# Mutants of a helical minibinder against a hydrolase

The starting design was a 66-residue minibinder that laid two helices, and the loop between them, against a hydrolase. All structures and binding changes described here were computed, and none was checked by experiment.

Target sequence: MIRETLTIAVDFDGTIVEDEYPSIGRPIIFAFETIKKLQDEGHRLILWTYRKGRALEEAVKFCNENGIVFYAVNKSFPEEEFDGSYSRKINADVFIDDRNIGGLKSWGEIYQQLIGELTPTKTKTQKKGFFSFLK

Starting binder: NPEGGTPAQRRRRERRRRWIRSLEYQIKFFTNLLKNADPDEDPEFVASARKYIKKLKKMLKEAKAQ

Modelled complex:
Amino acid sequence: MIRETLTIAVDFDGTIVEDEYPSIGRPIIFAFETIKKLQDEGHRLILWTYRKGRALEEAVKFCNENGIVFYAVNKSFPEEEFDGSYSRKINADVFIDDRNIGGLKSWGEIYQQLIGELTPTKTKTQKKGFFSFLK
Amino acid sequence: NPEGGTPAQRRRRERRRRWIRSLEYQIKFFTNLLKNADPDEDPEFVASARKYIKKLKKMLKEAKAQ
């Protein structure tokens, strides 16, 4: 059975850390642990943030120091150049942002929901007992 | 095929390649941020970014040597 990986766009302020922009707020509980787990499982992480300049540098460096290395920052892929020929919307499978309708779930709930999306119900095995009378 | 080997060896080489690409991207990312900075207005930012880029370049050299 082949499991798919996701490209995940994640905001910073209010999502990974408490929103103290332009300062870096306290990490939100389990944010880095969960994001590291997603990264270790092969998912591509895109940072999608309003931060720019020094504030952006500090946020990316902070994430690097916490073991998170983004696939791209404010881009759909590392080589993307904004010259007017591409969509400004980030091309990702999932968006994690505290401004989602309904707000931000806990990072534990986010992980569980993402794993549920990766394991669609495809028949992989059947159980012997239920089908034994068909034989 | 230089990509030969056991499944474990192939996975190790792929992780190394992803790491190298991420370091190259990070260097480019911080270099771009530095280009837009004014060292007279924010000398601490410029110094910090230069130091971090140097660290990333050392890590890249080490990763390529493996």
């Amino acid at each position: 059975m082949i499991r798919e990986t996701l490209t995940i766009a994640v905001d910073f302020d209010g999502t990974i850390v408490e929103d103290e922009y332009p300062s870096i707020g306290r990490p939100i509980i389990f944010a880095f642990e969960t994001i590291k787990k997603l990264q270790d499982e092969g998912h591509r992480l895109i940072l999608w943030t309003y931060r720019k300049g020094r504030a952006l540098e500090e946020a990316v460096k902070f994430c690097n120091e916490n073991g998170i290395v983004f696939y791209a920052v404010n881009k759909s892929f590392p080589e993307e150049e904004f010259d007017g020929s591409y969509s400004r919307k980030i091309n990702a499978d999932v968006f994690i942002d505290d401004r989602n309708i309904g707000g931000l779930k806990s990072w534990g709930e986010i992980y569980q929901q993402l794993i549920g999306e990766l394991t669609p119900t495809k028949t992989k095995t059947q159980k012997k007992g239920f089908f034994s009378f068909l034989k | 095929n230089p990509e030969g080997g056991t499944p474990a060896q192939r996975r190790r080489r792929e992780r190394r390649r992803r790491w190298i690409r991420s370091l190259e991207y990070q260097i480019k990312f911080f270099t771009n941020l530095l280009k837009n900075a004014d060292p007279d207005e924010d000398p601490e930012f410029v110094a910090s970014a230069r130091k971090y880029i140097k660290k990333l370049k050392k890590m890249l050299k080490e990763a390529k040597a493996q």

On binder helix 1, Tyr25 rested against target Ala72 and Pro78 and hydrogen-bonded to the backbone of target Val73. Binder Gln26 hydrogen-bonded to target Asn64 and touched target Val69, while binder Phe29, Phe30 and Leu33 covered the target helix around Glu57 and Val60. The binder's loop residue Asp42 formed a salt bridge with target Arg54. From binder helix 2, Phe45 met target Arg54 and Glu57, and Ser48 and Tyr52 reached target Lys61.

This design was the first reference, the running best against which each mutant was compared.

## Tyr25His and Lys28Gln

Together these mutations likely disfavored complex formation strongly, and they were dropped. The mutant could not be placed reliably on the target. Binder Lys28 had made no lasting contact, which cast suspicion on the loss of Tyr25's large ring and hydrogen bond, but neither mutation was tested alone.

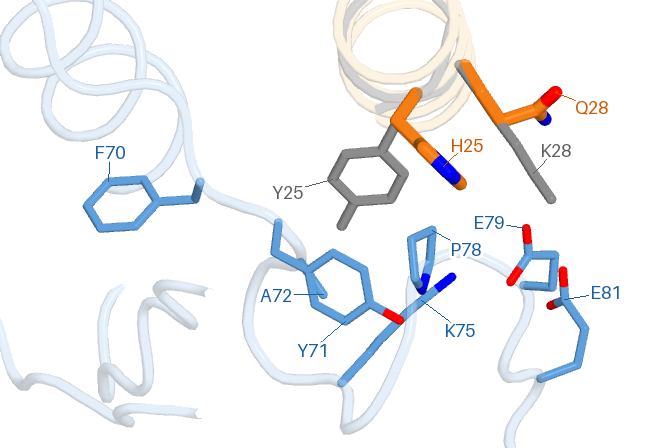
Tyr25His and Lys28Gln overlaid on the reference pose, with old side chains gray, new ones orange and target residues, including Ala72 and Pro78, blue. These views use one predicted model apiece and draw its polar contacts as dashes; the text goes by what most predictions agree on, which may be fewer bonds.

## Gln26Asn and Phe45Tyr

In this model, the pair appeared to leave the binder far worse at binding, so the reference stood. One mutation shortened the amide that reached target Asn64, and the other added a hydroxyl beside target Arg54 and Glu57. No dependable pose emerged to explain the decline.

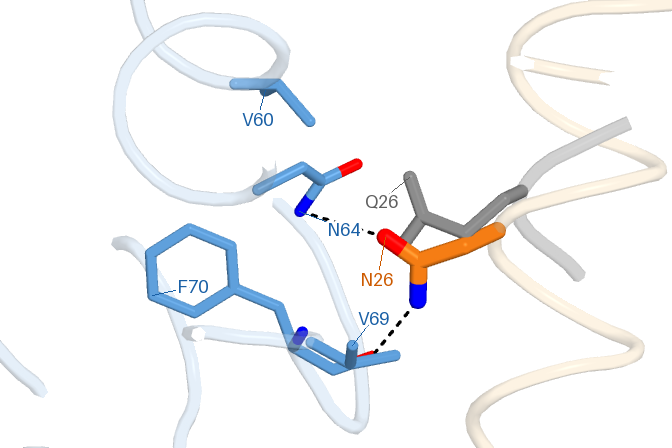
Gln26Asn beside target Val60, Asn64, Val69 and Phe70.

## Tyr52Leu

This mutant's engagement with the target likely intensified greatly, and it became the reference. The tyrosine had leaned on target Lys61 and hydrogen-bonded to Asn64, whereas leucine packed against both and against Glu65.

The binder also shifted. Its Arg11 reached target Glu4 and its Arg15 and Arg18 reached target Gly42, while its Phe29 left target Leu56 and its Phe30 left target Glu57. The smaller side chain may have let the whole binder settle more favorably.

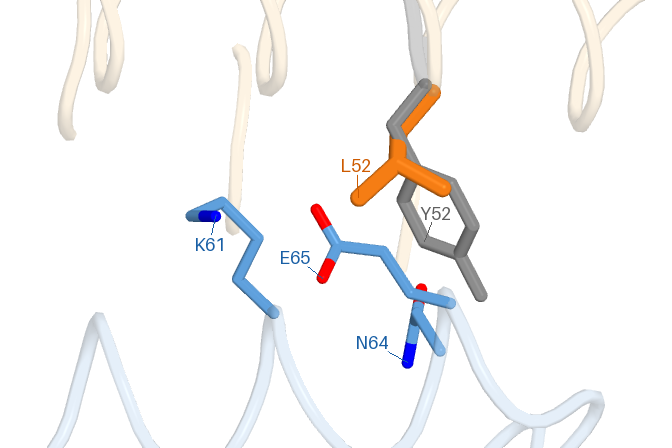
Tyr52Leu near target Lys61, Asn64 and Glu65, with the old binder overlaid on the new pose.

## Leu33Lys

For Leu33Lys, binding probably persisted about unchanged, and leucine stayed. Both side chains lay against target Glu57, suggesting that lysine's hydrocarbon stem could stand in for leucine. Binder Phe30 lost touch with target Asn64.

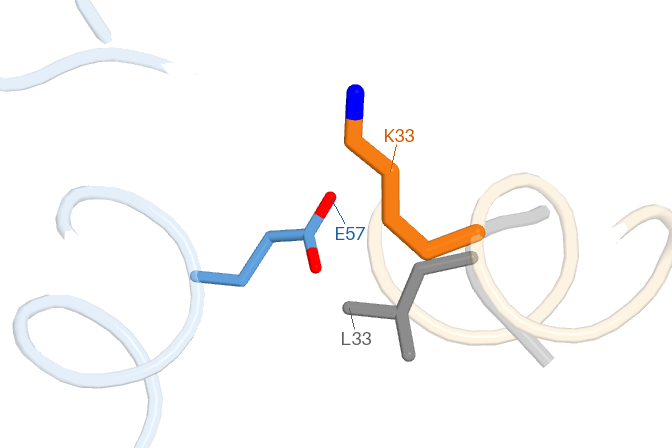
Leu33Lys beside target Glu57.

## Lys35Arg

It would seem that Lys35Arg left predicted affinity where it was, and it was not kept. Neither side chain held a stable contact from this helix 1 position. The hydrogen bond from binder Gln26 to target Asn64 disappeared without evident cost.

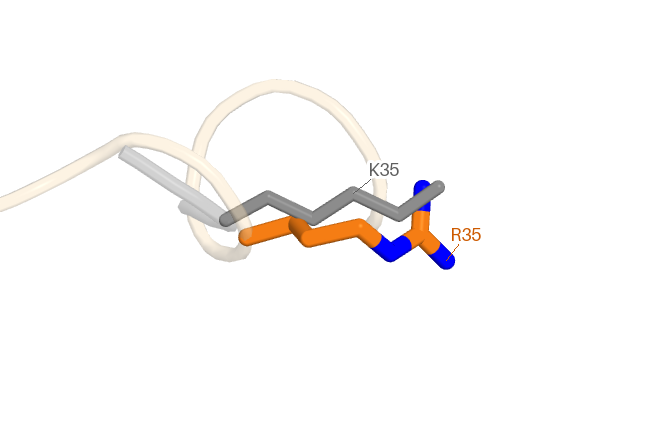
Lys35Arg, with no target residue near enough to draw.

## Arg18Ile and Phe45Tyr

This pair likely favored complex formation and entered the reference. Binder Arg18 had touched target Thr5 and hydrogen-bonded to the Gly42 backbone, but it also held a positive charge near target Arg44. Isoleucine kept only the packing against Arg44, without the repulsion. On binder helix 2, Tyr45 retained the ring's contacts with target Arg54, Glu58 and Lys61 and hydrogen-bonded to Glu57. Either mutation could have supplied the gain.

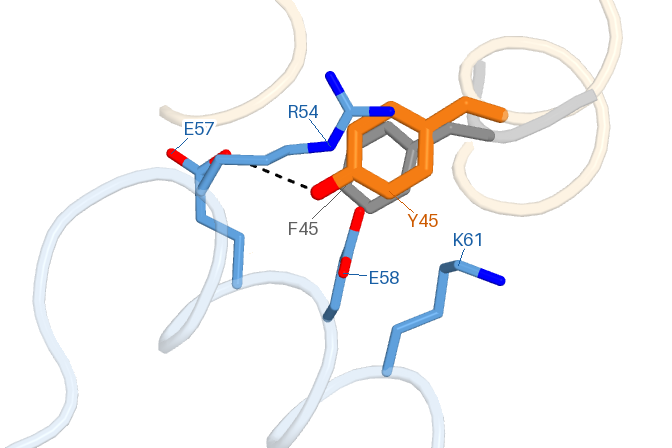
Phe45Tyr among target Arg54, Glu57, Glu58 and Lys61.

## Gln26Tyr

In the model, Gln26Tyr appeared to make binding far worse, and it was discarded. The ring reached target Val60 and hydrogen-bonded to the Phe70 backbone, but glutamine's bond to target Asn64 was gone. Binder Ile18 also parted from target Arg44, and binder Arg21 from target Tyr71. The added bulk may have pried that stretch of helix 1 away.

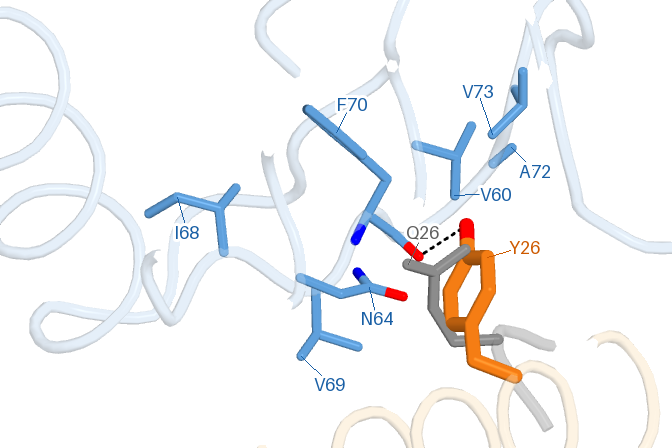
Gln26Tyr near target Val60, Asn64, Val69 and Phe70.

## Gln26Asn, Val46Leu and Ala49Val

For this triple mutant, binding probably improved, and it became the reference. Binder Asn26 kept the hydrogen bond to target Asn64 and added one to the Phe70 backbone. Binder Val49 reached target Lys61, which alanine had not, while Leu46 stayed off the interface. In the binder loop, Glu41 replaced Asp42 as the partner of target Arg54.

No single mutation could be credited. Gln26Asn and Phe45Tyr had fared badly together in the starting design yet now coexisted, so their effect apparently depended on the surrounding sequence.

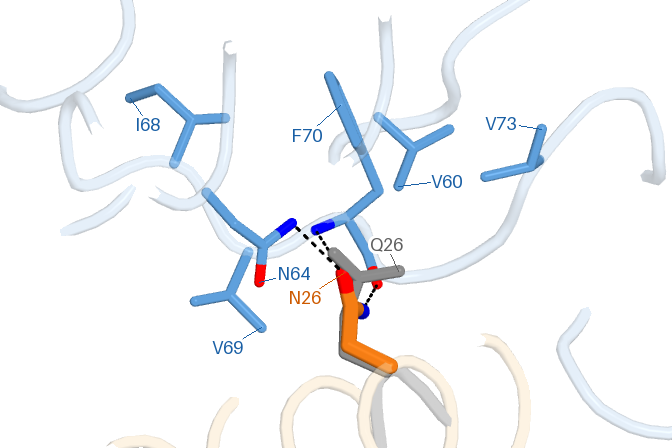
Gln26Asn with target Asn64, Val69, Phe70 and their neighbors.

## Tyr45Trp

Tyr45Trp seemed to leave modelled affinity where it was, so tyrosine remained. The larger ring spread over target Arg54, Glu57, Glu58 and Lys61 but gave up the hydrogen bond to Glu57. Binder Ser48 also lost its bond to target Lys61. Broader packing may have offset these losses.

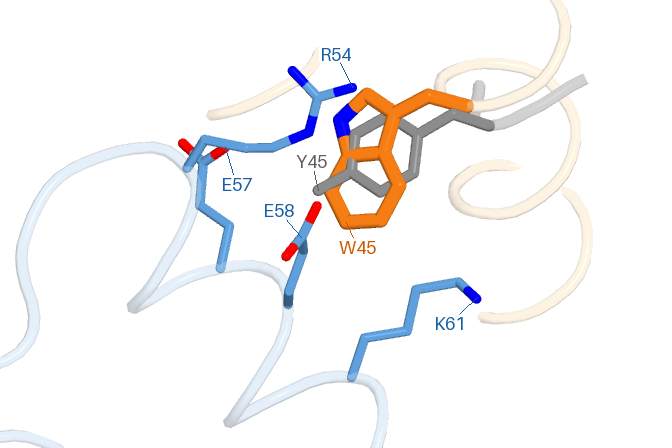
Tyr45Trp among target Arg54, Glu57, Glu58 and Lys61.

## Glu41Asp

Glu41Asp likely left complex formation unaffected and was not adopted. The shorter acid still formed a salt bridge with target Arg54, suggesting that the loop could accommodate either length. Binder Tyr45 traded its hydrogen bond to target Glu57 for contact with Glu58.

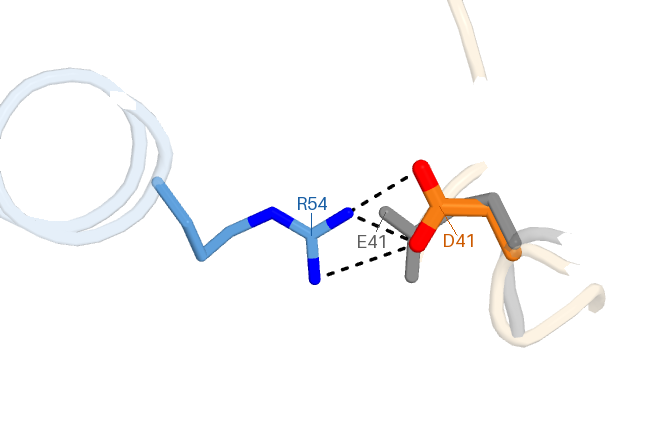
Glu41Asp beside target Arg54.

## Arg11Glu, Thr31Glu and Tyr45Trp

In this model, these mutations appeared to leave the binder no better or worse at binding, and the reference held. Binder positions 11 and 31 had lacked stable contacts; now Glu11 only grazed target Arg3, and Glu31 stayed clear. Binder Trp45 again exchanged the hydrogen bond to target Glu57 for wider packing.

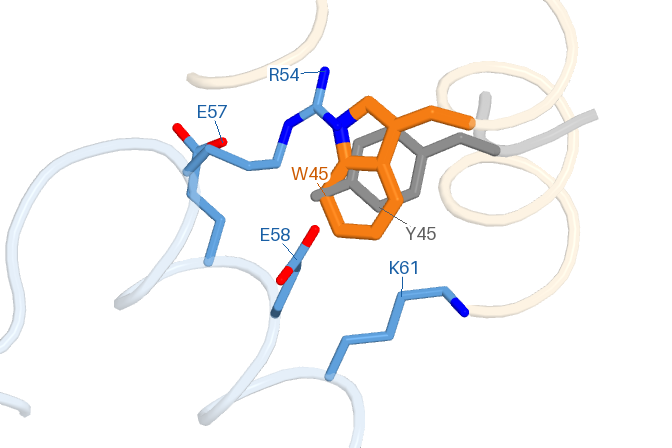
Tyr45Trp in the triple mutant, with target Arg54, Glu57, Glu58 and Lys61.

## Ser22Thr and Ser48Trp

This mutant's engagement with the target likely faded sharply, and both serines were retained. Binder Thr22 touched target Tyr71 as well as Val69, while binder Trp48 lay against target Lys61 in place of serine's hydrogen bond. Binder Glu14 lost its links to target Thr5 and Arg44, and binder Arg21 stopped packing against target Tyr71. One or both larger side chains may have unseated helix 1.

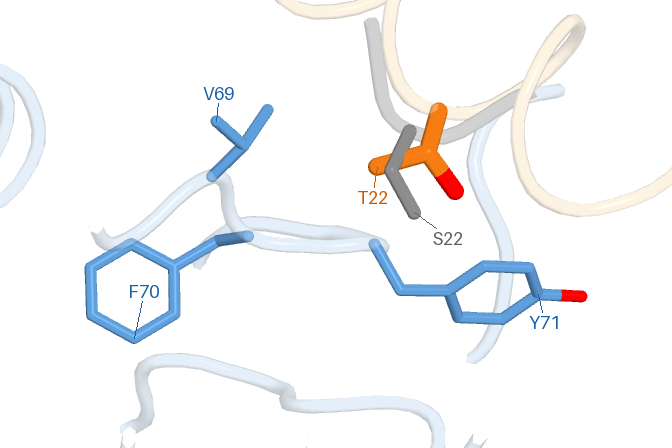
Ser22Thr beside target Val69, Phe70 and Tyr71.

## Arg21Val, Ser22Tyr and Met59Leu

For this mutant, binding probably deteriorated, and it was set aside. Binder Val21 still touched target Tyr71 but lacked arginine's hydrogen bond to it, the contact with Pro78 and the salt bridge to Glu79. Binder Tyr22 reached well beyond target Val69, hydrogen-bonding to the backbone of target His43 and Leu45. Binder Leu59 lost methionine's faint contact with target Val69. The tyrosine's new contacts apparently did not make up for the losses.

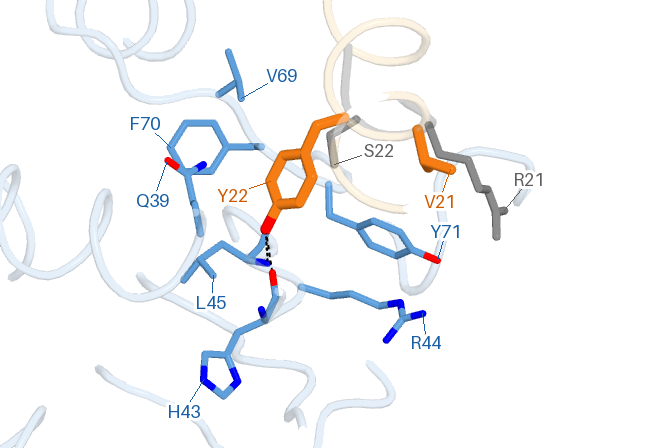
Ser22Tyr and Arg21Val near target Gln39, His43, Leu45, Val69 and Tyr71.

## Arg15Val and Leu52Phe

It would seem that this pair lowered predicted affinity, so the reference was unchanged. Binder Val15 touched target Gly42 as arginine had, but binder Phe52 kept target Asn64 while losing Lys61. The salt bridge from binder Glu14 to target Arg44 also broke. A poor fit for rings at position 52 would agree with Tyr52Leu, although Arg15Val may have contributed.

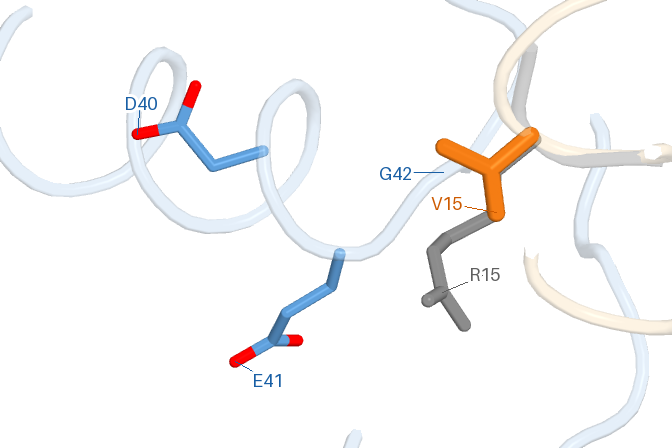
Arg15Val beside target Asp40, Glu41 and Gly42.

## Leu33Lys on the updated reference

Leu33Lys likely left complex formation unaffected here too, and it was not kept. Lysine now added a salt bridge to the packing against target Glu57, while binder Val49 lost target Lys61. Surface salt bridges often yield little because both charges must shed water, which may have applied here.

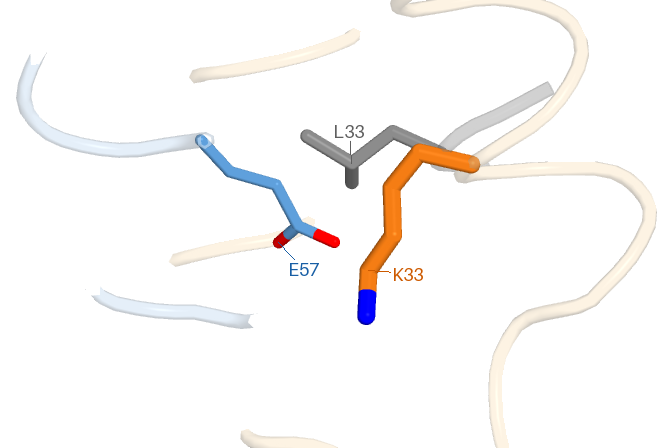
Leu33Lys in the updated reference, beside target Glu57.

## Leu33Tyr

As modelled, Leu33Tyr appeared to make binding neither better nor worse, and leucine again stayed. The ring took over the contact with target Glu57. Binder Phe29 gained target Leu56 and Val73, without apparent benefit.

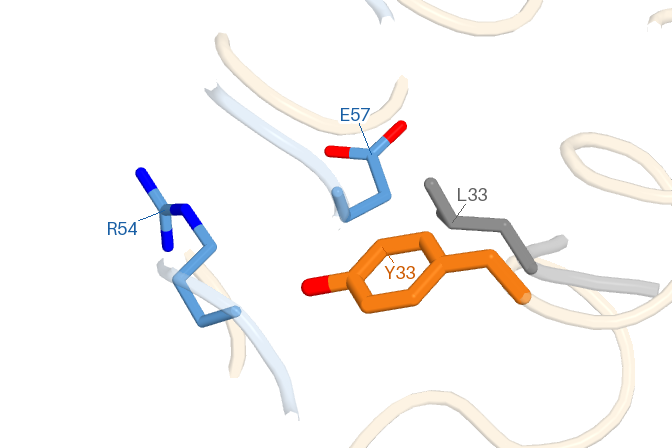
Leu33Tyr near target Arg54 and Glu57.

## Trp19Met and Tyr45Phe

This mutant's engagement with the target likely remained steady, and it was not carried forward. Binder Met19 kept tryptophan's contact with target Gln39 but not Val69. Binder Phe45 lost the hydrogen bond to target Glu57 while lying against Arg54, Glu58 and Lys61, suggesting that the hydroxyl was dispensable.

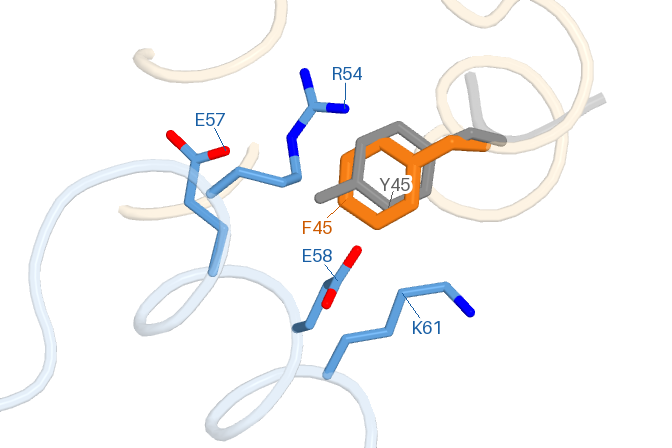
Tyr45Phe among target Arg54, Glu57, Glu58 and Lys61.

## The final reference

The best design carried Arg18Ile, Gln26Asn, Phe45Tyr, Val46Leu, Ala49Val and Tyr52Leu. It was predicted to bind far better than the start, with a confidently modelled interface.

Final binder: NPEGGTPAQRRRRERRRIWIRSLEYNIKFFTNLLKNADPDEDPEYLASVRKLIKKLKKMLKEAKAQ

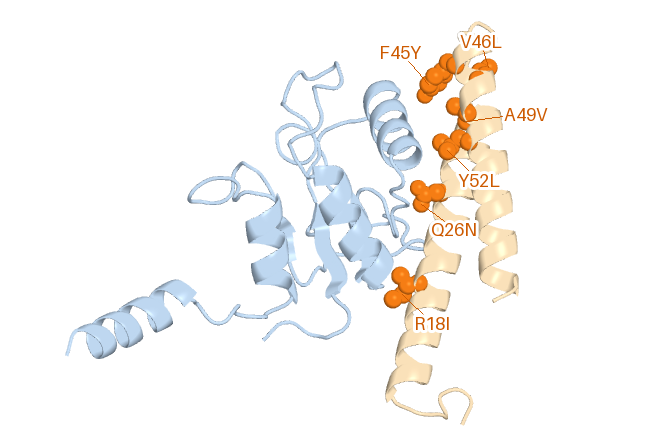
The final complex, with the target pale blue, the binder pale orange and side chains that differ from the start as orange spheres.

## What this target wants from a binder

Against the target helix from Arg54 to Asn64, the predictions favored leucine at binder position 52, the only gain traced to a single mutation. Binder Phe29, Phe30, Ser48 and Val49 filled out this face. Phenylalanine, tyrosine and tryptophan all served at binder position 45, either acid served at 41, and 33 accepted leucine, lysine or tyrosine.

Along the target loop from Val69 to Glu79, the favored binder offered a small Ser22, an aromatic Tyr25, a hydrogen-bonding amide at 26 and a long, positive Arg21. Near target Arg44, it presented a nonpolar Ile18 and an acidic Glu14.

The predictions argued against aromatic rings at binder positions 26 and 52. With less certainty, since the mutations came in groups, they also argued against enlarging Ser22 or Ser48, shortening Arg21 or Tyr25, and placing a positive charge beside target Arg44. Extra local contacts tended not to help when helix 1 lost its hold elsewhere.